Biochemist: The target is an Hpt domain-containing protein from Candidatus Thiosymbion oneisti: MEEKRVNTESIATDLPAWDEAAALEIAGDNLDLARELVQMLVRGLPQDLSDLRRCFQASDWPLLTATAHRMRGATSYCGVPALDAHLKALEDSAKAGDRERVDAELAQVVREAERLTRTMTPTE

The starting binder is a nanobody: EVQLVESGGGLVQTGDSLRLSCAASGSTFEILIMAWFRQAPGKQRELVARVSNSGNINYADFAKVRFTISRDTAKQTVYLQMSSLRPEDTAVYYCAVLADFREYWGQGTQVTVSS

Structure prediction before any mutation:
């Protein structure tokens, strides 16, 4: 049960980067709109991540909390459960002022933002 | 911060045409979607049409043939051209926008179609 099993406490490990069914429900079964919304989110992620890193470097937990919360407002239109889950954990960690947890969850947010970007970028 | 002003409603006869417009102001963010909804007396609010920033359009089934949505990006204005109006189109028509992933709603404009 040890090193070969993923613990259910690792909530983002099994979540998809983009949940098309959820995104379609939000977009009224219009796939082109669903894709446009998540693409708009993805285009904003580099600036959002830069803002989060800046808040972390300044130890500005209130601003980091507000930034994560704003990003979750956007993720709610896009069907992005993995990124949303780690943004929630980041927001909660910043509210608690727990620098080590904030650092860890910020790393996870970065990983999931990169995975979402790859998922929504055509490959050749 | 985003303010929406609908206009163009009124009382018309069956078969008439009517053009609604909605001007958005006060947004410092790109408006992602502009839309029209309607609510008839005793009914739930329902989508009529929406248009995204890239020009993707959805129409409700009842609107596909008789109504046309369009957007003037320079004026931040959305239009609804309604043709062959019927009494069942009588409703308050609401403008809605999605800006910075936040929803904004107008006060609504009444459209009344007499037989």
């Amino acid at each position: 049960m040890e090193e070969k099993r993923v613990n259910t406490e690792s909530i983002a490990t099994d979540l998809p980067a983009w949940d098309e069914a959820a995104a379609l429900e939000i977009a009224g079964d219009n796939l082109d709109l669903a894709r446009e919304l998540v693409q708009m989110l993805v285009r904003g992620l580099p600036q959002d991540l830069s803002d989060l890193r800046r808040c972390f470097q300044a130890s500005d937990w209130p601003l980091l909390t507000a930034t994560a919360h704003r990003m979750r407002g956007a993720t709610s239109y896009c069907g992005v459960p993995a990124l949303d889950a780690h943004l929630k954990a980041l927001e909660d960690s910043a509210k608690a002022g727990d620098r080590e947890r904030v650092d860890a969850e910020l790393a996870q947010v970065v990983r999931e933002a990169e995975r979402l970007t790859r998922t929504m970028t055509p490959t050749e | 911060e985003v303010q929406l002003v609908e206009s163009g409603g009124g009382l018309v006869q069956t078969g008439d045409s009517l053009r609604l417009s909605c001007a958005a102001s006060g947004s410092t963010f790109e408006i992602l979607i502009m839309a029209w909804f309607r609510q008839a007396p005793g009914k739930q609010r329902e989508l009529v049409a929406r248009v995204s920033n890239s020009g993707n359009i959805n129409y409700a089934d009842f609107a596909k043939v008789r109504f046309t949505i369009s957007r003037d990006t320079a004026k931040q204005t959305v239009y609804l051209q309604m043709s062959s109006l019927r009494p069942e189109d009588t409703a308050v028509y609401y403008c809605a926008v999605l800006a910075d992933f936040r929803e904004y709603w107008g006060q609504g404009t009444q459209v009344t179609v007499s037989s």

Where do they meet?

Structural biologist: Every structure and binding effect here is predicted, and nothing is measured. Numbering runs sequentially along each chain, with no antibody scheme. The site is mostly helical. The nanobody's CDR3 covers a hydrophobic patch formed by target L37, M40, L41, A74, Y77 and C78. CDR2 hydrogen-bonds to target A27, N30 and E36, while CDR1 rests against target L33 and M40.

Biochemist: What does F101Y in CDR3 do?

Structural biologist: Computed binding goes down. The binder's F101 lies across the hydrophobic patch, and tyrosine adds a hydroxyl that may be costly to bury there. That is an inference, since the variant cannot be placed reliably on the target.

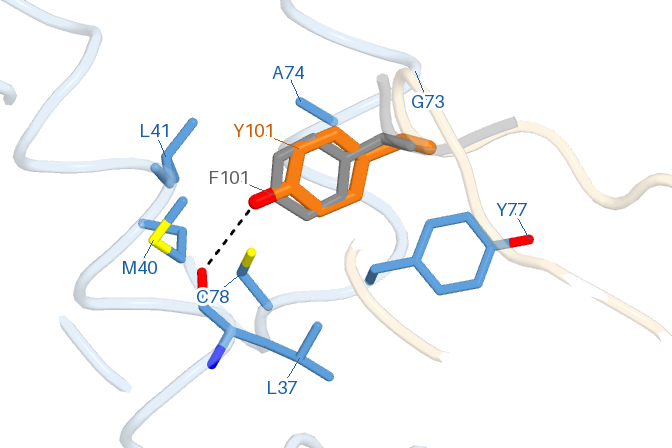
F101Y among target L37, M40, L41, A74, Y77 and C78, with the old side chain gray, the new one orange and target residues blue. Throughout, dashed lines are the polar contacts of just the one model drawn; only those that persist from model to model count as bonds in the text.

Biochemist: And N56K in CDR2?

Structural biologist: It is predicted to weaken binding. The binder's N56 hydrogen-bonds to target E36. Lysine might seem a natural partner for glutamate, but no dependable complex emerges, perhaps because the longer side chain overshoots the spot that asparagine reaches.

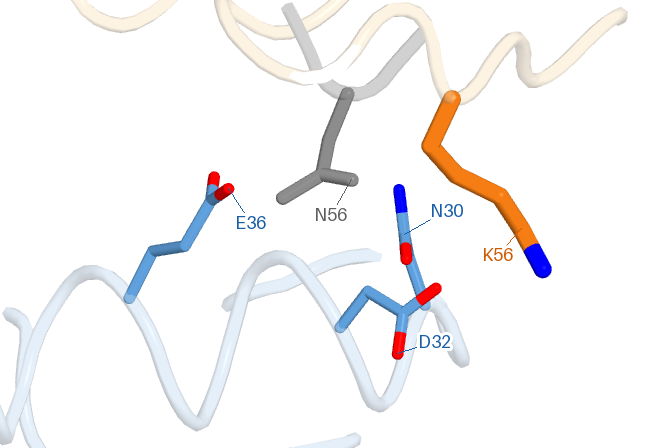
N56K beside target N30, D32 and E36.

Biochemist: How does E103W in CDR3 fare?

Structural biologist: The calculation disfavors it. The binder's E103 both leans against target Y77 and hydrogen-bonds to it. Tryptophan offers a broad ring but cannot accept a hydrogen bond as glutamate does, which may matter, though the variant's placement is uncertain.

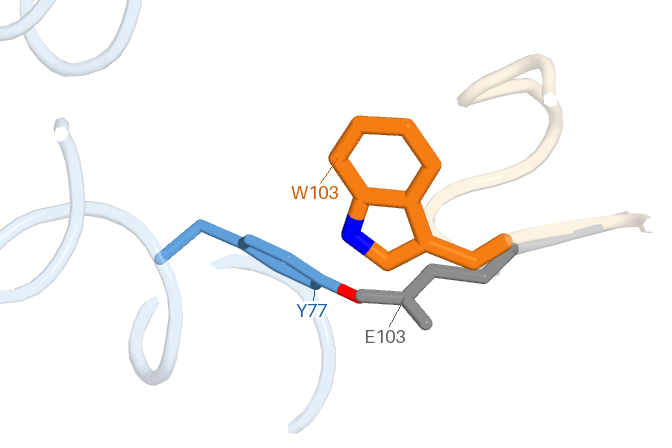
E103W near target Y77, with the variant overlaid on the earlier design's pose.

Biochemist: What about E103Q?

Structural biologist: Computed binding drops sharply. Glutamine is similar in size and could in principle keep the hydrogen bond to target Y77, yet the model finds no convincing arrangement. Both replacements remove the negative charge, so I suspect the carboxylate matters. The contacts don't explain why glutamine does so badly.

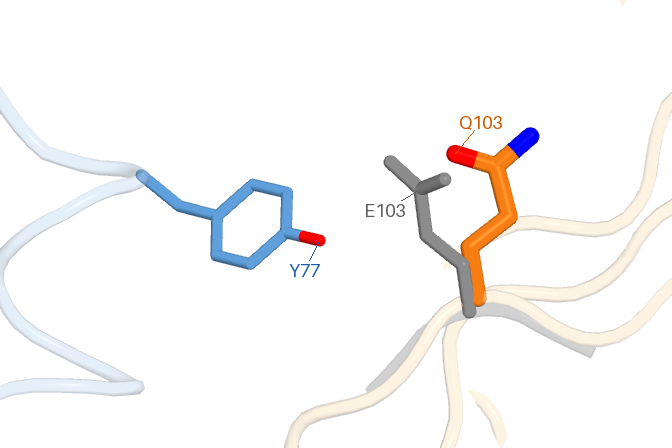
E103Q superimposed on the earlier pose, next to target Y77.

Biochemist: Back in CDR2, what happens with S54I?

Structural biologist: This variant is predicted to bind far more weakly. The binder's S54 hydrogen-bonds to target E36 through both backbone and side chain. Isoleucine removes the hydroxyl and branches right beside the backbone, which might distort the loop, but there is no trustworthy structure to confirm that.

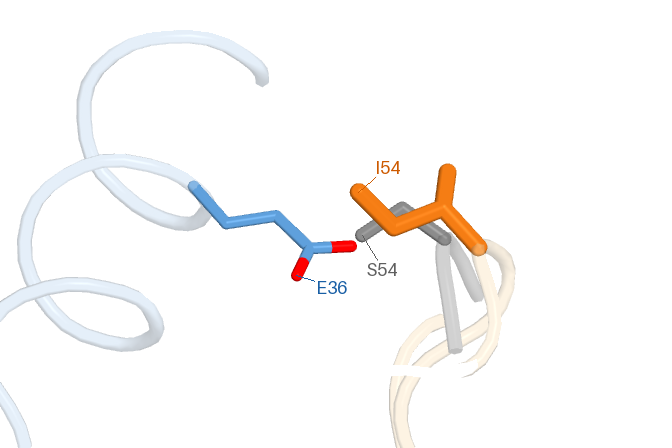
S54I and target E36, with the variant laid over the earlier pose.

Biochemist: And S54N?

Structural biologist: It is predicted to be harmless, leaving computed binding about level. Asparagine keeps the backbone hydrogen bond to target E36 and trades the side-chain bond for packing. The backbone of binder I57 also gains a hydrogen bond to target N30. Serine's hydroxyl therefore seems replaceable, but the starting design remains the running best.

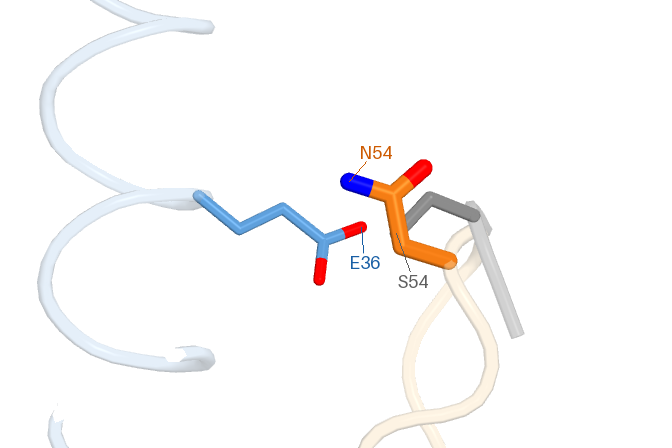
S54N alongside target E36.

Biochemist: What does L98R do in CDR3?

Structural biologist: It is predicted to be very harmful. The binder's L98 sits against the target's Y77. Arginine would bring a long, charged side chain to a largely nonpolar surface, a plausible reason why the nanobody no longer settles into a clear position.

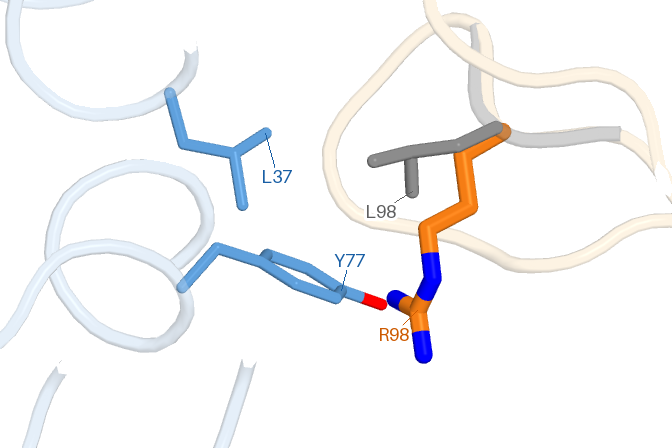
L98R overlaid on the earlier pose, with target L37 and Y77.

Biochemist: How about L98T?

Structural biologist: The calculation strongly disfavors it, and the bound arrangement is unresolved. Threonine is shorter and more polar than leucine, so it probably cannot supply the same hydrophobic contact with target Y77.

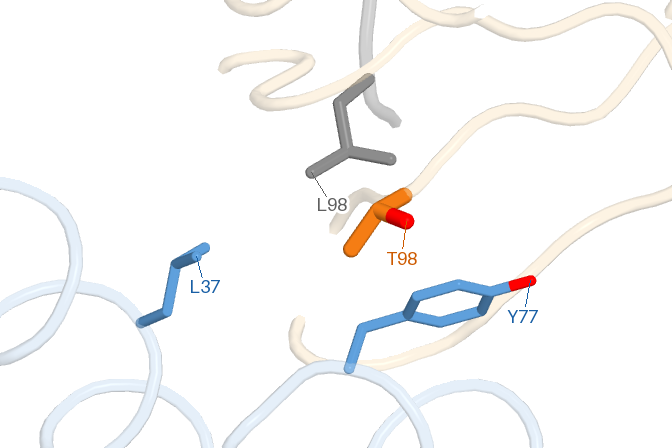
L98T near target L37 and Y77.

Biochemist: And L98V?

Structural biologist: Computed binding again falls steeply, with no reliable contacts to inspect. Valine is nonpolar, so hydrophobicity alone seems insufficient. Like threonine, it is short and branches near the backbone, and it may fail to reach target Y77 as leucine does.

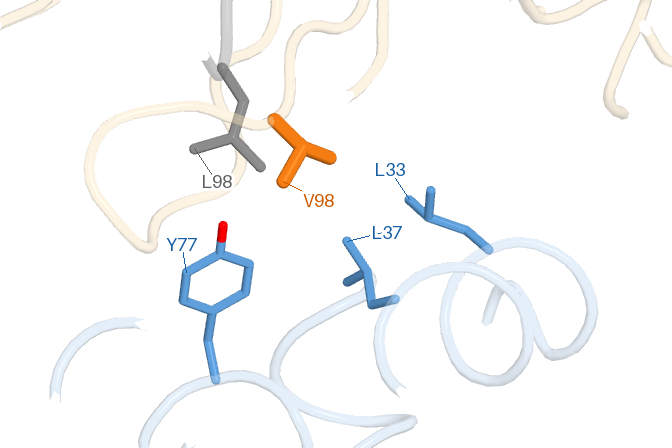
L98V with target L33, L37 and Y77.

Biochemist: What comes of S54L in CDR2?

Structural biologist: It is predicted to strengthen binding, and the variant becomes the running best. Leucine keeps the backbone hydrogen bond to target E36 and lies against that residue in place of the hydroxyl's bond. Elsewhere, binder N56 gains contact with target L33, and the backbone of binder I57 bonds to target N30.

That last bond also appears with S54N, so it is unlikely to explain the gain alone, and the added packing may contribute. Leucine and asparagine both branch one carbon farther out than isoleucine, which could be why the loop accommodates them.

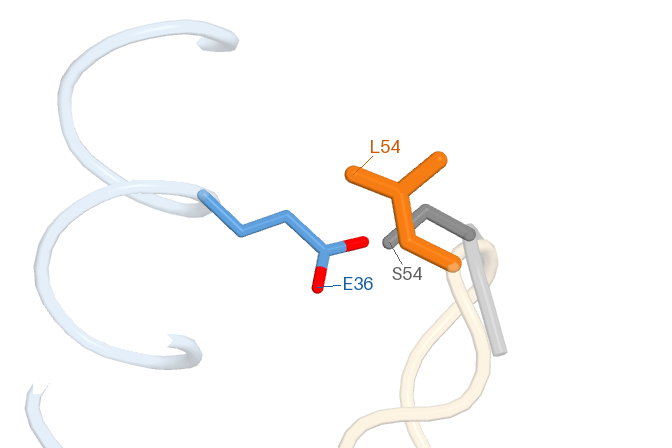
S54L next to target E36.

Biochemist: With S54L carried forward, what does S52R in the same loop do?

Structural biologist: It is predicted to weaken binding greatly. The binder's small S52 hydrogen-bonds to target E36. Arginine could pair with that glutamate in principle, but no credible complex results. I infer that there is too little room for it, however suitable its charge.

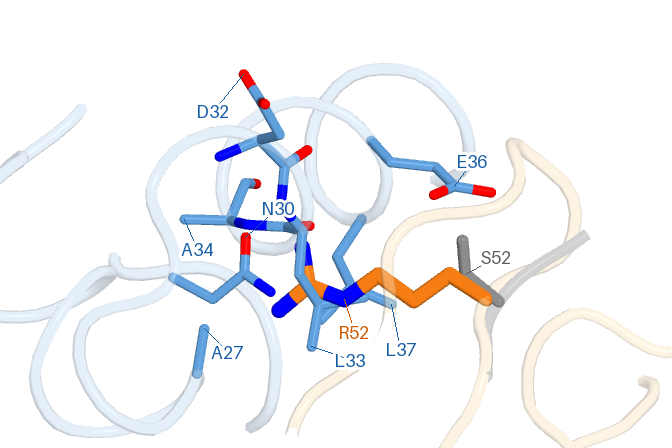
S52R laid over the earlier pose, among target A27, N30, D32, L33, E36 and L37.

Biochemist: And R50I, also in CDR2?

Structural biologist: Computed binding goes far below that of the running best. The binder's R50 donates a hydrogen bond to the backbone of target A27 and lies along target L33. Isoleucine's side chain is shorter and cannot donate that bond, a likely cost, although its own contacts remain uncertain.

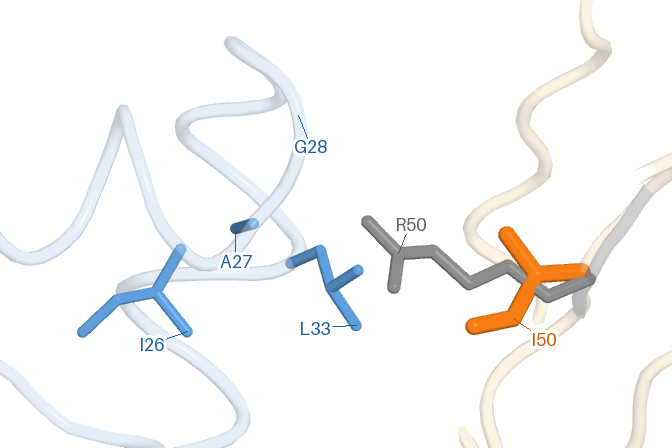
R50I superimposed on the earlier pose, beside target I26, A27, G28 and L33.

Biochemist: Returning to CDR3, how does L98F fare?

Structural biologist: The variant is predicted to bind much more weakly. One might imagine phenylalanine stacking on target Y77 where leucine now touches it, but the model offers no firm placement. A rigid, flat ring may fit poorly in the space that leucine fills.

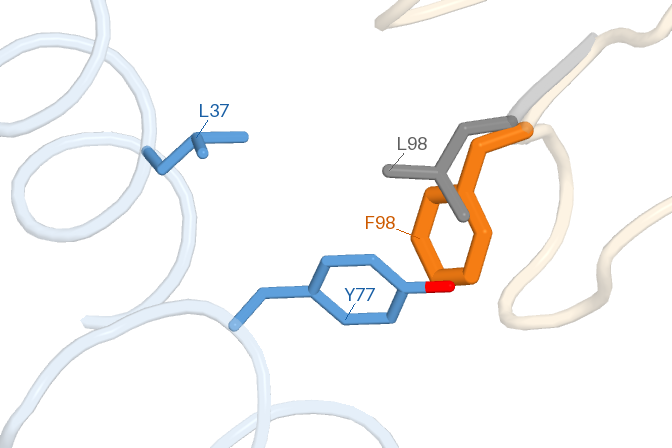
L98F with target L37 and Y77, overlaid on the earlier pose.

Biochemist: What about L98W?

Structural biologist: It too is heavily disfavored by the calculation, and nothing dependable replaces leucine's contact with target Y77. With smaller, larger and charged replacements all losing, this position appears to need leucine's particular length and shape.

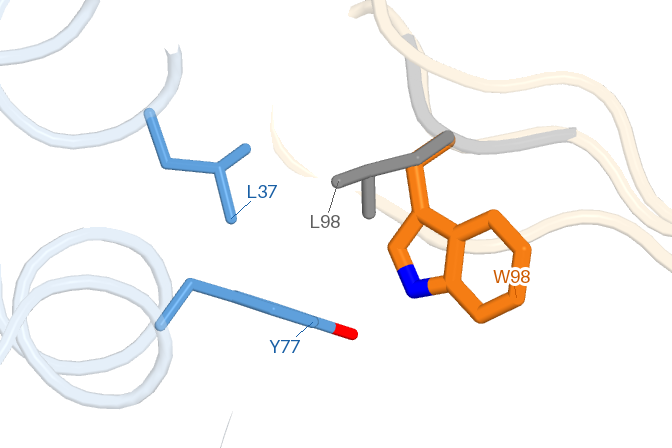
L98W placed on the earlier pose, near target L37 and Y77.

Biochemist: And R50H in CDR2?

Structural biologist: That is predicted to be very harmful, and it leaves the binding geometry in doubt. Histidine can donate a hydrogen bond, but it probably falls short of the target A27 backbone. Together with R50I, this suggests that arginine's reach matters, and possibly its charge.

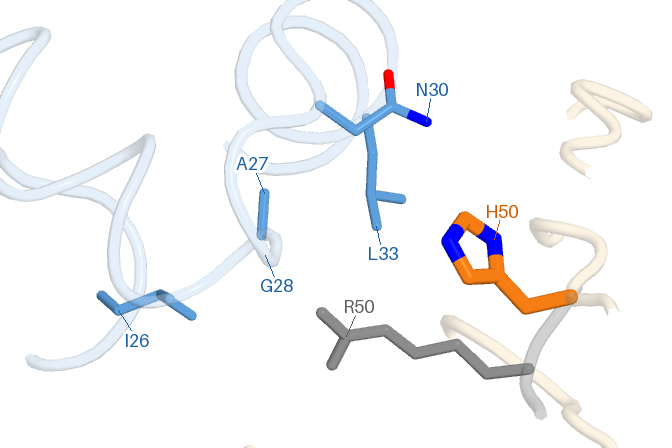
R50H near target I26, A27, G28, N30 and L33.

Biochemist: What does E30L do in CDR1?

Structural biologist: Computed binding goes up by a large margin, and E30L joins S54L in the running best. The binder's E30 forms a salt bridge with target R43, whereas leucine gives that up and settles against target M40. Salt bridges near solvent often contribute little, because water competes for both charges. Covering more of the hydrophobic patch is plausibly worth more.

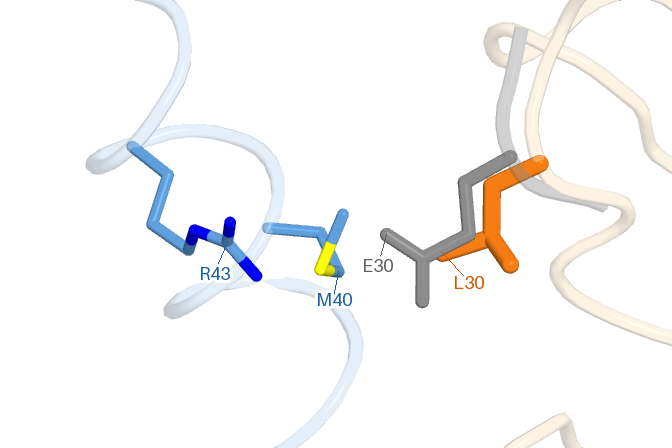
E30L with target M40 and R43.

Biochemist: On that background, what about F101W in CDR3?

Structural biologist: This variant is predicted to bind more tightly and becomes the running best. Tryptophan touches the same target residues as phenylalanine: L37, M40, L41, A74, Y77 and C78. Since the partners are unchanged, I infer that its larger ring system fills the patch more fully, without the projecting hydroxyl of tyrosine.

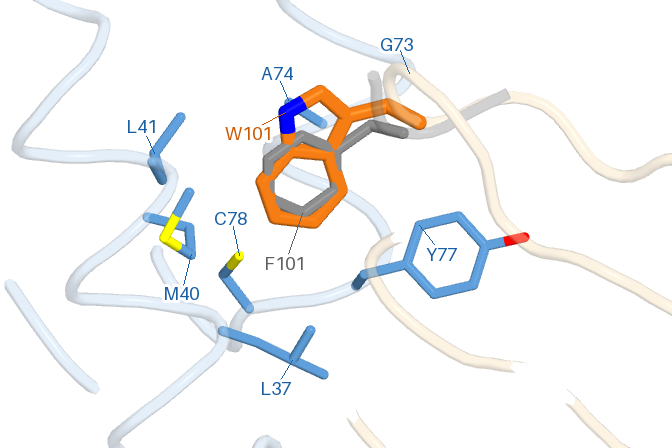
F101W among target L37, M40, L41, A74, Y77 and C78.

Biochemist: Which design is best overall?

Structural biologist: It is E30L+S54L+F101W, which has a confidently modelled interface and is predicted to bind far more tightly than the start: EVQLVESGGGLVQTGDSLRLSCAASGSTFLILIMAWFRQAPGKQRELVARVSNLGNINYADFAKVRFTISRDTAKQTVYLQMSSLRPEDTAVYYCAVLADWREYWGQGTQVTVSS

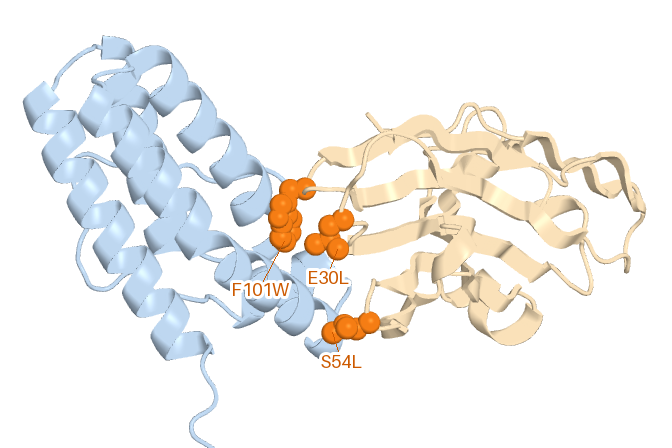
The whole final complex, with the target pale blue, the binder pale orange and the side chains that differ from the start as orange spheres.

Biochemist: So what does this target want from a binder?

Structural biologist: The predictions favor well-fitted nonpolar coverage of the hydrophobic patch. On the binder, that means tryptophan at 101, leucine at 30 joining L32 against target M40, and leucine at 98 against target Y77.

They also favor keeping the polar contacts around it: binder R50 reaching the target A27 backbone, compact S52 and N56 bonding to target E36, and the negatively charged E103 bonding to target Y77. Binder position 54 does best with leucine, which packs against target E36 while keeping its backbone bond. Binder I57 and N58 hold target N30, though no replacement tests them.

The predictions argue against tyrosine at binder position 101, isoleucine at 54, long positive side chains at 52 or 56, shortening R50, neutralizing E103, and exchanging L98 for something smaller, aromatic or charged.